The target is an MmcQ/YjbR family DNA-binding protein from Micromonosporaceae.

Target sequence: MVTWDRVCDLVSVLPEVEQGISYGTPACKIRGKLFARLLEDGERIAIFTHEREALLAAAPQTYTVPAHYANYPMVVVALDTADPVELSELLTESWRIRAPKRLAATLPR

Starting binder sequence: MEEREREEEIRRLERALAAFGRNEKLSDIYRRNLDIIREKLKAWLDQPASARNPESLSRLFRQIYRRLREEYEEEREEEEEGGGGEEEEEER

Computed backbone of the complex, before any changes:
Amino acid sequence: MVTWDRVCDLVSVLPEVEQGISYGTPACKIRGKLFARLLEDGERIAIFTHEREALLAAAPQTYTVPAHYANYPMVVVALDTADPVELSELLTESWRIRAPKRLAATLPR
Amino acid sequence: MEEREREEEIRRLERALAAFGRNEKLSDIYRRNLDIIREKLKAWLDQPASARNPESLSRLFRQIYRRLREEYEEEREEEEEGGGGEEEEEER
Repeated sequence: MVTWDRVCDLVSVLPEVEQGISYGTPACKIRGKLFARLLEDGERIAIFTHEREALLAAAPQTYTVPAHYANYPMVVVALDTADPVELSELLTESWRIRAPKRLAATLPR
Repeated sequence: MEEREREEEIRRLERALAAFGRNEKLSDIYRRNLDIIREKLKAWLDQPASARNPESLSRLFRQIYRRLREEYEEEREEEEEGGGGEEEEEER
């Protein structure tokens, strides 16, 4: 089972990650920009992605899009069914989406 | 019967990917790549049952989607070079 502590560990290898609070819950930020946020239930996170359609199609038990996220390039991830390896990849991509382009380019794909 | 069941599973997976064809930016590219996509689905289905799990399916779908996006972005850059000739990169 993945927890928020595990999420923090997974992103700790990314450049300049900051931990903080957004909308009343723990969040990970890059130069002030949110890239992962724990939802109020403590069981799901919101992250940025360009691959939302693929995630929803492949694993709808893990990936969902609540209505208030529909107009953002975001997906909600259920931590209890998420695979840590895939989640690490998704968190890295979320960071890459939010980071300055020059900084993101320093991280190999 | 086994072949018929395999074809039914391929169609089911293709229907799960149908959202890619509804993506306005990717619809033409998706349709141009249907043969390749079908071959990737067949290869995934030919794996042992132990290798056919939600994670490996998710990875396959993400690989397909990423490939289609890359082709879209390459075509867009070629159009901009032909029309405007620019090196400006995406900014976030």

All structures and binding effects described here were predicted by computation, not measured in a laboratory.

## Mutant 1: Glu39Arg

Glu39Arg, a charge reversal in the binder's second helix, ranked worse than the starting design. Neither sequence could be placed on the target with confidence, so no contacts were available to explain the drop. The starting design remained the parent.

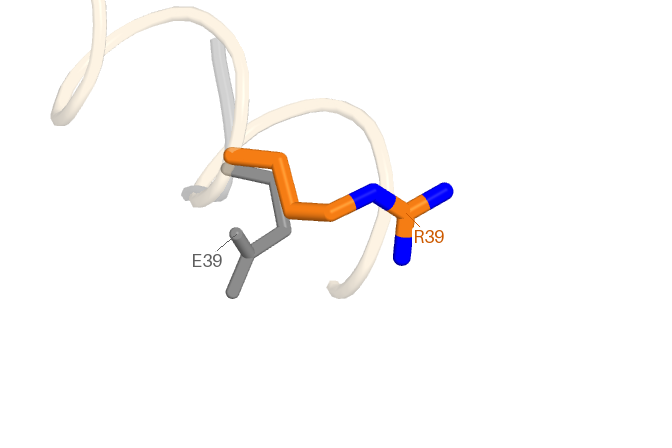
Glu39Arg with the old binder overlaid on the new pose, in the close-up colours of gray for the old side chain, orange for the new and blue for target residues, none of which is near enough to appear here. In every panel, a dashed line is a polar contact in that particular model; the text goes by what most predictions agree on, which may be fewer bonds.

## Mutant 2: Leu26Arg

Leu26Arg, also in the second helix, was predicted to diminish binding. It traded a hydrophobic side chain for a long, charged one, but the binder's placement remained too uncertain to reveal a cause. The change was dropped.

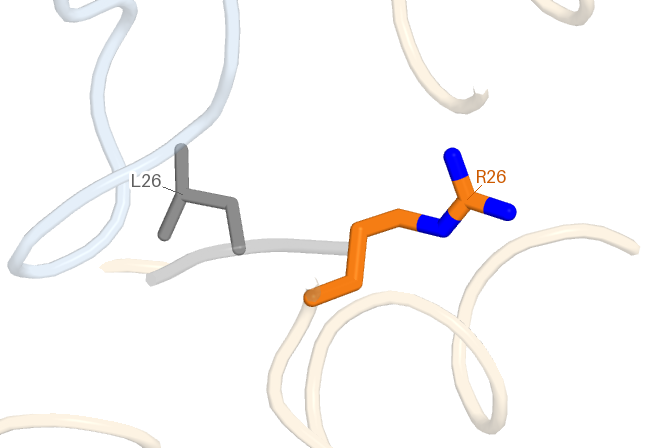
Leu26Arg with the old binder overlaid on the new pose and no target residue within drawing range.

## Mutant 3: Ala19Ile/Arg22Lys/Phe61Val

Ala19Ile/Arg22Lys/Phe61Val ranked worse. It enlarged one side chain and swapped a basic one in the first helix, and removed an aromatic ring from the third. No reliable binding mode emerged, and the loss could not be assigned to any one change. None was retained.

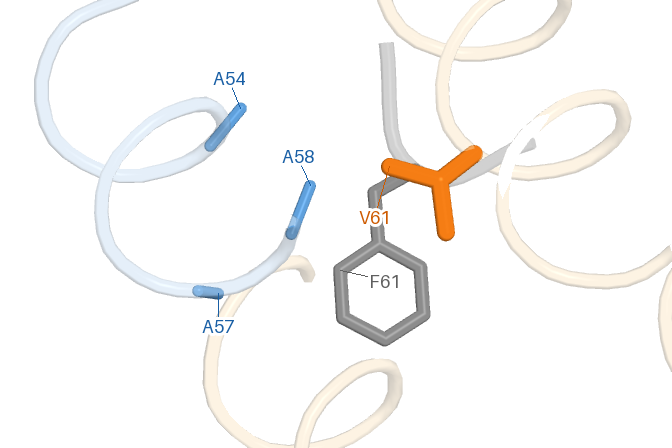
Phe61Val beside target Ala54, Ala57 and Ala58.

## Mutant 4: Leu57Tyr

With Leu57Tyr in the third helix, predicted binding was reduced. Tyrosine offered a broader surface than leucine, but there was no dependable model of the complex in which to see what it touched. The parent stayed as it was.

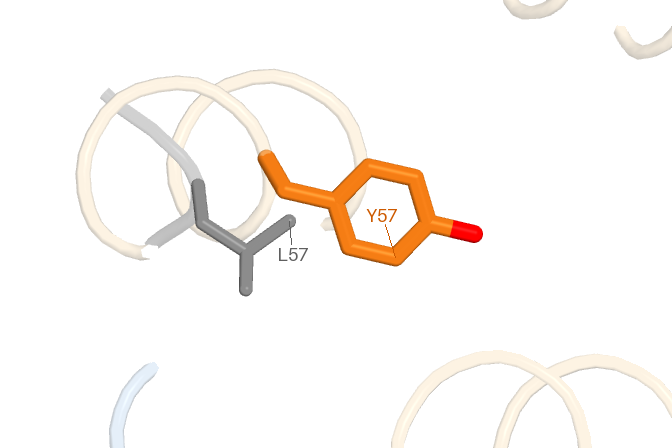
Leu57Tyr with the old binder overlaid on the new pose and no target residue nearby.

## Mutant 5: Arg92Glu

Arg92Glu left predicted binding essentially unchanged. Reversing the charge at the end of the binder's acidic tail did nothing to settle its position on the target, and the change was not kept.

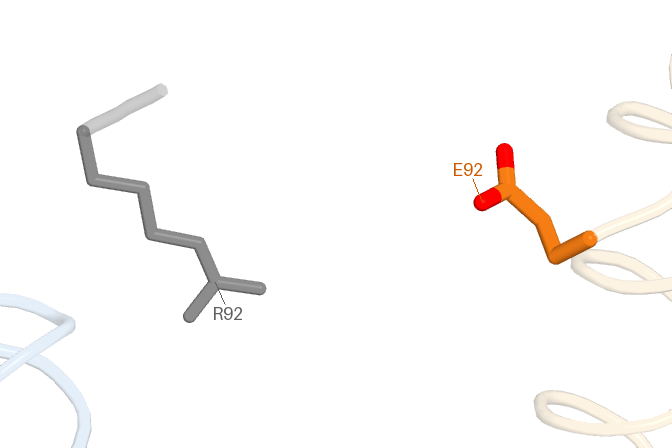
Arg92Glu with the old binder overlaid on the new pose, too far from the target for any of its residues to be drawn.

## Mutant 6: Ala19Ile/Asn53Thr

Ala19Ile/Asn53Thr ranked better, and the binder now had a credible position on the target. Ile19, in the first helix, just grazed target Ala57, while Thr53, in the loop before the third helix, made no consistent contact.

Such slight contact hardly explained the gain. Isoleucine may have added useful hydrophobic surface, or threonine may have steadied the start of the third helix, but their effects were not separated. This mutant became the parent.

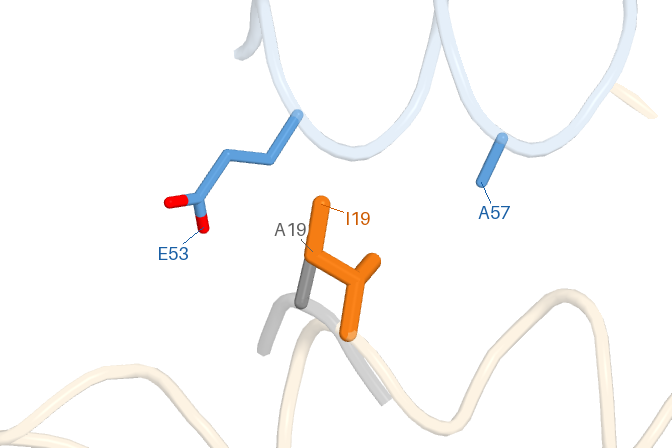
Ala19Ile near target Glu53 and Ala57.

## Mutant 7: Glu55Ala

Glu55Ala, in the binder's third helix, was predicted to boost binding. The glutamate had rested against Asp83 in a target loop, bringing negative charges close together. Alanine kept the packing without the charge. Relief of that repulsion was a likely reason for the gain, and the smaller side chain may also have fitted more easily. Ala55 was carried forward.

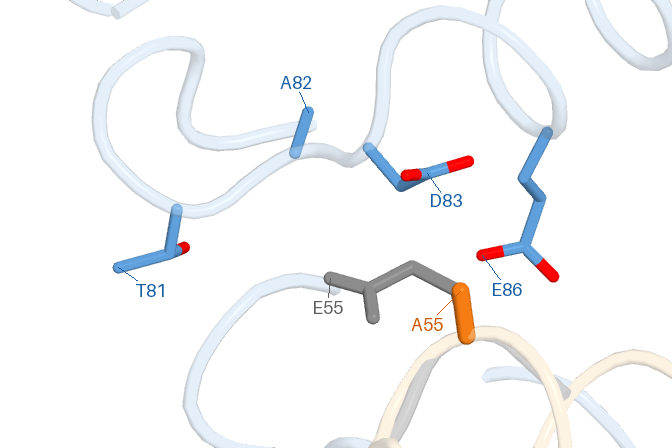
Glu55Ala with target Thr81, Ala82, Asp83 and Glu86.

## Mutant 8: Ser27Arg/Ser58Thr/Gly84Glu

Predicted binding was improved by Ser27Arg/Ser58Thr/Gly84Glu. In the third helix, Ser58 had formed a hydrogen bond to target Glu86. Thr58 instead packed against that glutamate and target Ala58, plausibly helped by its extra methyl group.

Position 27 in the second helix and position 84 in the tail had no lasting target contact before or after. Thr58 was thus the only change with a visible role at the interface, although the mutant did not isolate it. All three passed into the new parent.

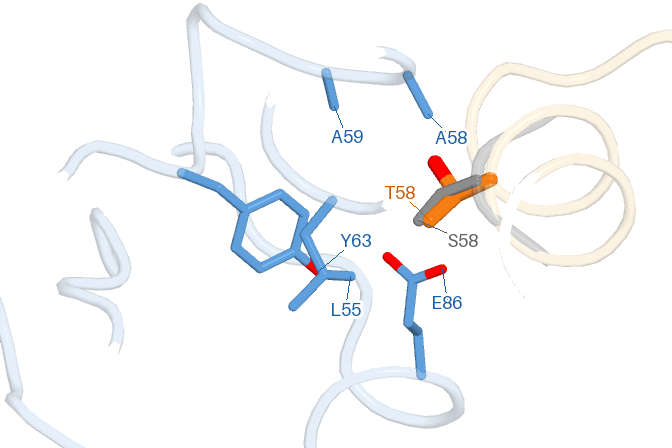
Ser58Thr among target Leu55, Ala58, Ala59, Tyr63 and Glu86.

## Mutant 9: Leu57Tyr

Leu57Tyr, made on this parent, was predicted to bind better. Leucine had only brushed target Ala58, whereas tyrosine packed against it. A flat ring is well suited to covering the methyl group of a helical alanine.

The same change had ranked worse in the starting design, which suggested that the ring helped only once the binder was seated with Ala58 in reach. Tyr57 was kept.

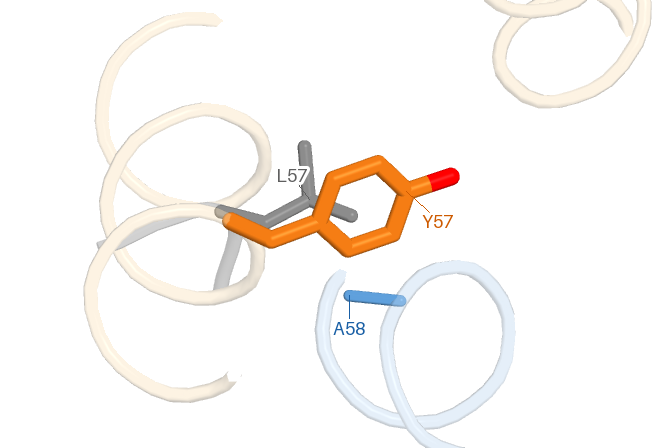
Leu57Tyr next to target Ala58.

## Mutant 10: Phe61Val

Phe61Val ranked about the same as the parent. In the third helix, Phe61 had covered target Ala57 and Ala58, and valine shifted that contact to Ala54 and Ala58. Binder Arg69 also gained a hydrogen bond to the backbone of target His50. The alanine patch seemed to accept either hydrophobic side chain, though the new bond may have offset some lost packing. The parent kept Phe61.

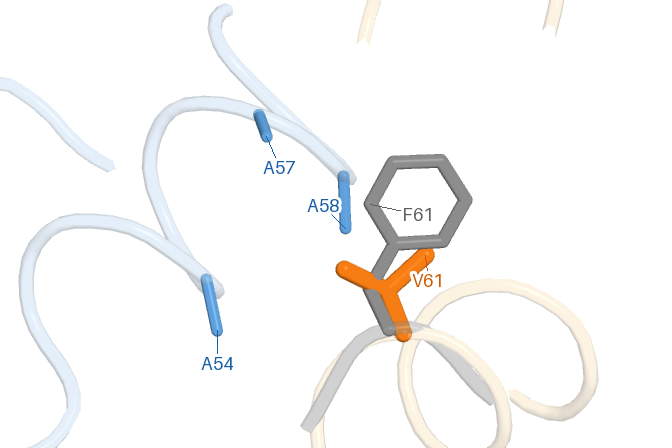
Phe61Val facing target Ala54, Ala57 and Ala58.

## Mutant 11: Ala16Ser/Ala55Ile/Arg62Glu

Ala16Ser/Ala55Ile/Arg62Glu ranked far worse, and the binder could no longer be placed reliably. In the parent, Ala16 in the first helix had lightly touched target Ala57, and Ala55 had sat against target Asp83. Arg62, in the third helix, had packed against target Glu51 and Leu55 and formed salt bridges with target Glu51, Glu86 and Glu89.

A glutamate facing that acidic cluster was the most obvious suspect. The bulkier Ile55 or more polar Ser16 could also have contributed, and all three changes were discarded.

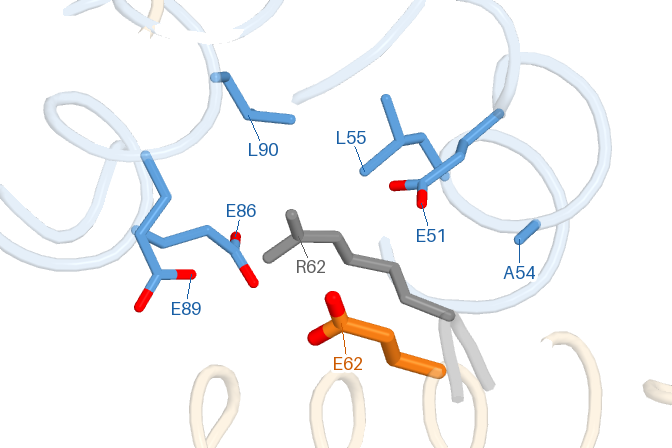
Arg62Glu with the mutant overlaid on the parent's pose, showing target Glu51, Ala54, Leu55, Glu86, Glu89 and Leu90.

## Mutant 12: Arg22Lys

Arg22Lys made no appreciable difference to predicted binding. The swap preserved the positive charge in the first helix, and neither side chain engaged the target consistently. Arg22 stayed.

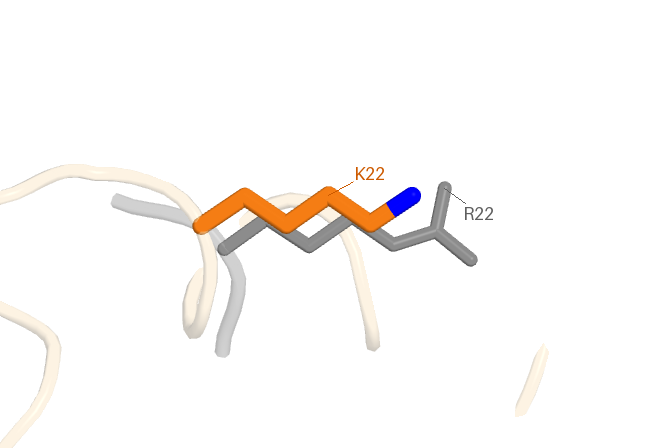
Arg22Lys, with no target residue close enough to show.

## Mutant 13: Leu26Arg/Lys40Met/Phe61Val

Leu26Arg/Lys40Met/Phe61Val was predicted to bind worse. In the second helix, Arg26 formed a salt bridge with target Glu53 where leucine had made no regular contact, and position 40 remained uninvolved. Val61 again met target Ala54 and Ala58 in place of Ala57 and Ala58.

The binder also shifted. Its Tyr65 gained packing on target Ala57, and its Arg69 a hydrogen bond to the target His50 backbone. However, binder Phe20 left target Ala54, and binder Asn23 lost both its hydrogen bond and its packing with target Glu53.

Since Phe61Val alone had been neutral, the loss probably involved the other changes or their combination with it. Arg26 may have displaced Asn23 from Glu53, gaining a salt bridge at the cost of a better overall fit. The parent was retained.

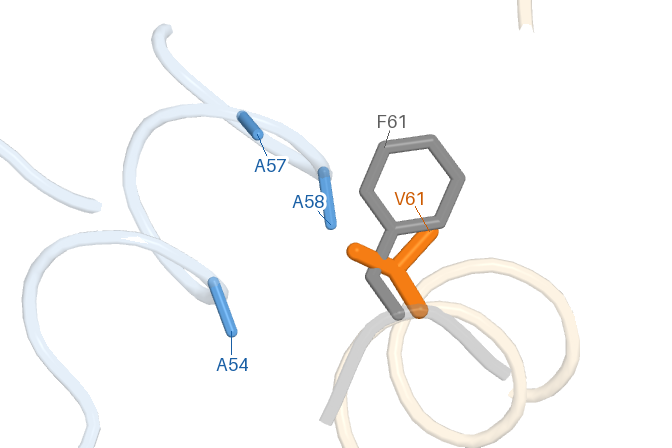
Phe61Val in the triple mutant, with target Ala54, Ala57 and Ala58.

## Mutant 14: Ala51Glu/Glu70Arg

Ala51Glu/Glu70Arg ranked worse. Neither position, in the loop before the third helix and in that helix respectively, held a target contact in either design, but the interface between them rearranged. Binder Pro54 came to rest on target Asp83, and binder Ala55 moved from Asp83 to target Val85 and Glu86. Binder Arg62 lost its salt bridge to Glu86.

That loss may have outweighed the new packing, though it was unclear which change caused the movement. Both were dropped.

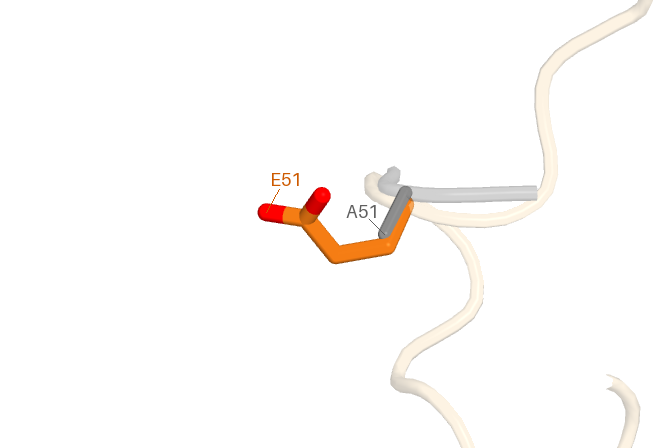
Ala51Glu with the old binder overlaid on the new pose and no target residue in range.

## Mutant 15: Phe61Val/Glu84Gly

For Phe61Val/Glu84Gly, predicted binding was effectively unchanged. Valine once more traded contact with target Ala57 for Ala54 while keeping Ala58, and tail position 84 had no persistent contact as either residue. Restoring the original glycine carried no evident cost, which suggested that Gly84Glu had contributed little to mutant 8. The parent was not replaced.

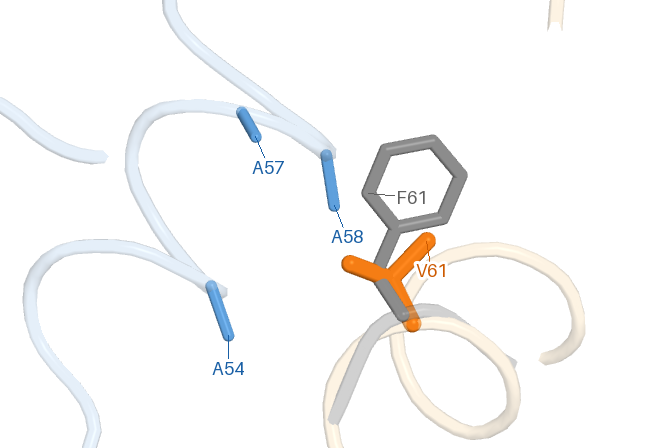
Phe61Val in the double mutant, alongside target Ala54, Ala57 and Ala58.

## Mutant 16: Ala55Lys

Ala55Lys was predicted to diminish binding sharply. Lysine kept alanine's packing against target Asp83 and added a salt bridge to it, so the contacts alone did not explain the result.

Alanine had now outranked both a negative and a positive side chain here, and the mutant containing isoleucine had also fared badly, albeit with other changes. Size probably mattered more than charge pairing at this close approach to the target loop. Ala55 was preserved.

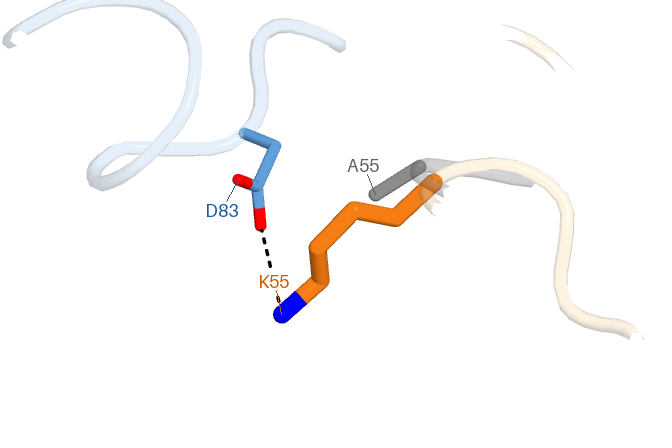
Ala55Lys against target Asp83.

## Mutant 17: Arg62Glu

Arg62Glu on its own ranked far worse and left the binder without a dependable placement. Arginine had laid its long side chain against target Glu51 and Leu55 while pairing with target Glu51, Glu86 and Glu89. A shorter, negative glutamate would be expected to turn that attraction into repulsion. This change alone was enough to produce a collapse like that of mutant 11, though it did not show the other changes there to be harmless. Arg62 remained.

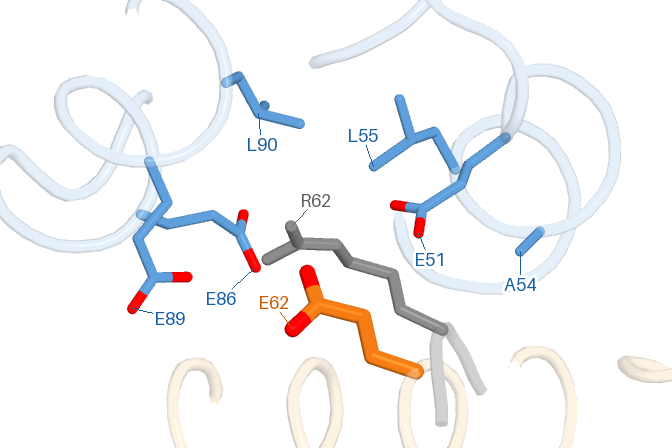
Arg62Glu as a single mutant overlaid on the parent's pose, with target Glu51, Ala54, Leu55, Glu86, Glu89 and Leu90.

## Mutant 18: Gln47Leu/Glu87Asp

Gln47Leu/Glu87Asp reduced predicted binding. One change made the loop after the second helix more hydrophobic, and the other shortened an acidic side chain in the tail. Neither position had a stable target contact before or after, leaving the decline unexplained. Neither change was adopted.

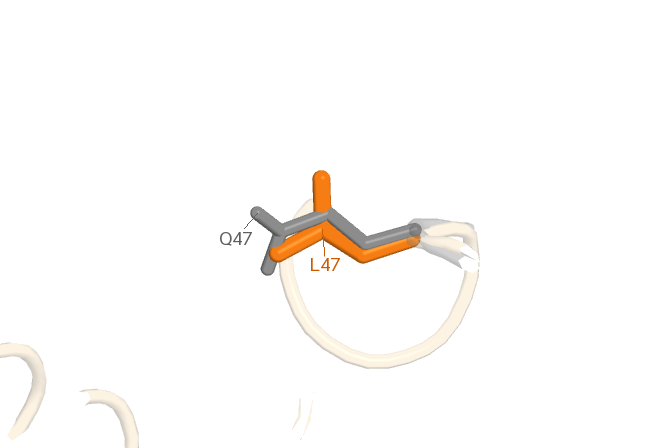
Gln47Leu, with no target residue near enough to be drawn.

## What the predictions favor

The best design was mutant 9, carrying Ala19Ile/Ser27Arg/Asn53Thr/Glu55Ala/Leu57Tyr/Ser58Thr/Gly84Glu. It ranked far better than the start and had a confidently modelled interface.

Final binder sequence: MEEREREEEIRRLERALAIFGRNEKLRDIYRRNLDIIREKLKAWLDQPASARTPASYTRLFRQIYRRLREEYEEEREEEEEGGEGEEEEEER

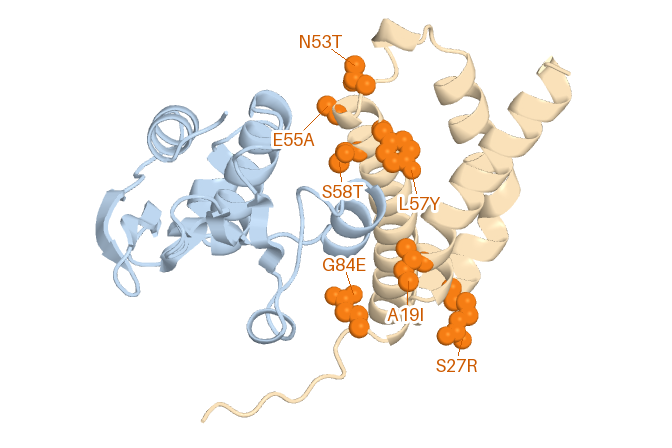
The whole final complex, with the target in pale blue, the binder in pale orange and the side chains that differ from the start as orange spheres.

The binder's third helix carried most of the interface, and the predictions favored positive charge where it faced the target's glutamate cluster. Binder Arg62, paired with target Glu51, Glu86 and Glu89, had the clearest support. Binder Arg66 added a salt bridge to target Glu51, Arg69 packed against target His50, and Tyr65 lay on target Glu51, Glu53 and Ala54 with a hydrogen bond to Glu53. From outside that helix, binder Asn23 also hydrogen-bonded to Glu53. These supporting residues were never varied.

Over the target's helical alanines, the predictions favored hydrophobic cover: binder Phe20 on Ala54, Tyr57 on Ala58, and Phe61 on Ala57 and Ala58, with valine about as good at 61. Binder Thr58 fitted against target Ala58 and Glu86, although its benefit, like that of Ile19 and Thr53, was seen only in combination. Opposite target Asp83, a small, neutral alanine was preferred at binder position 55.

The predictions argued against an acidic residue at binder position 62, a long charged side chain of either sign at 55, and new salt bridges gained at the expense of the contacts made by binder Phe20 and Asn23.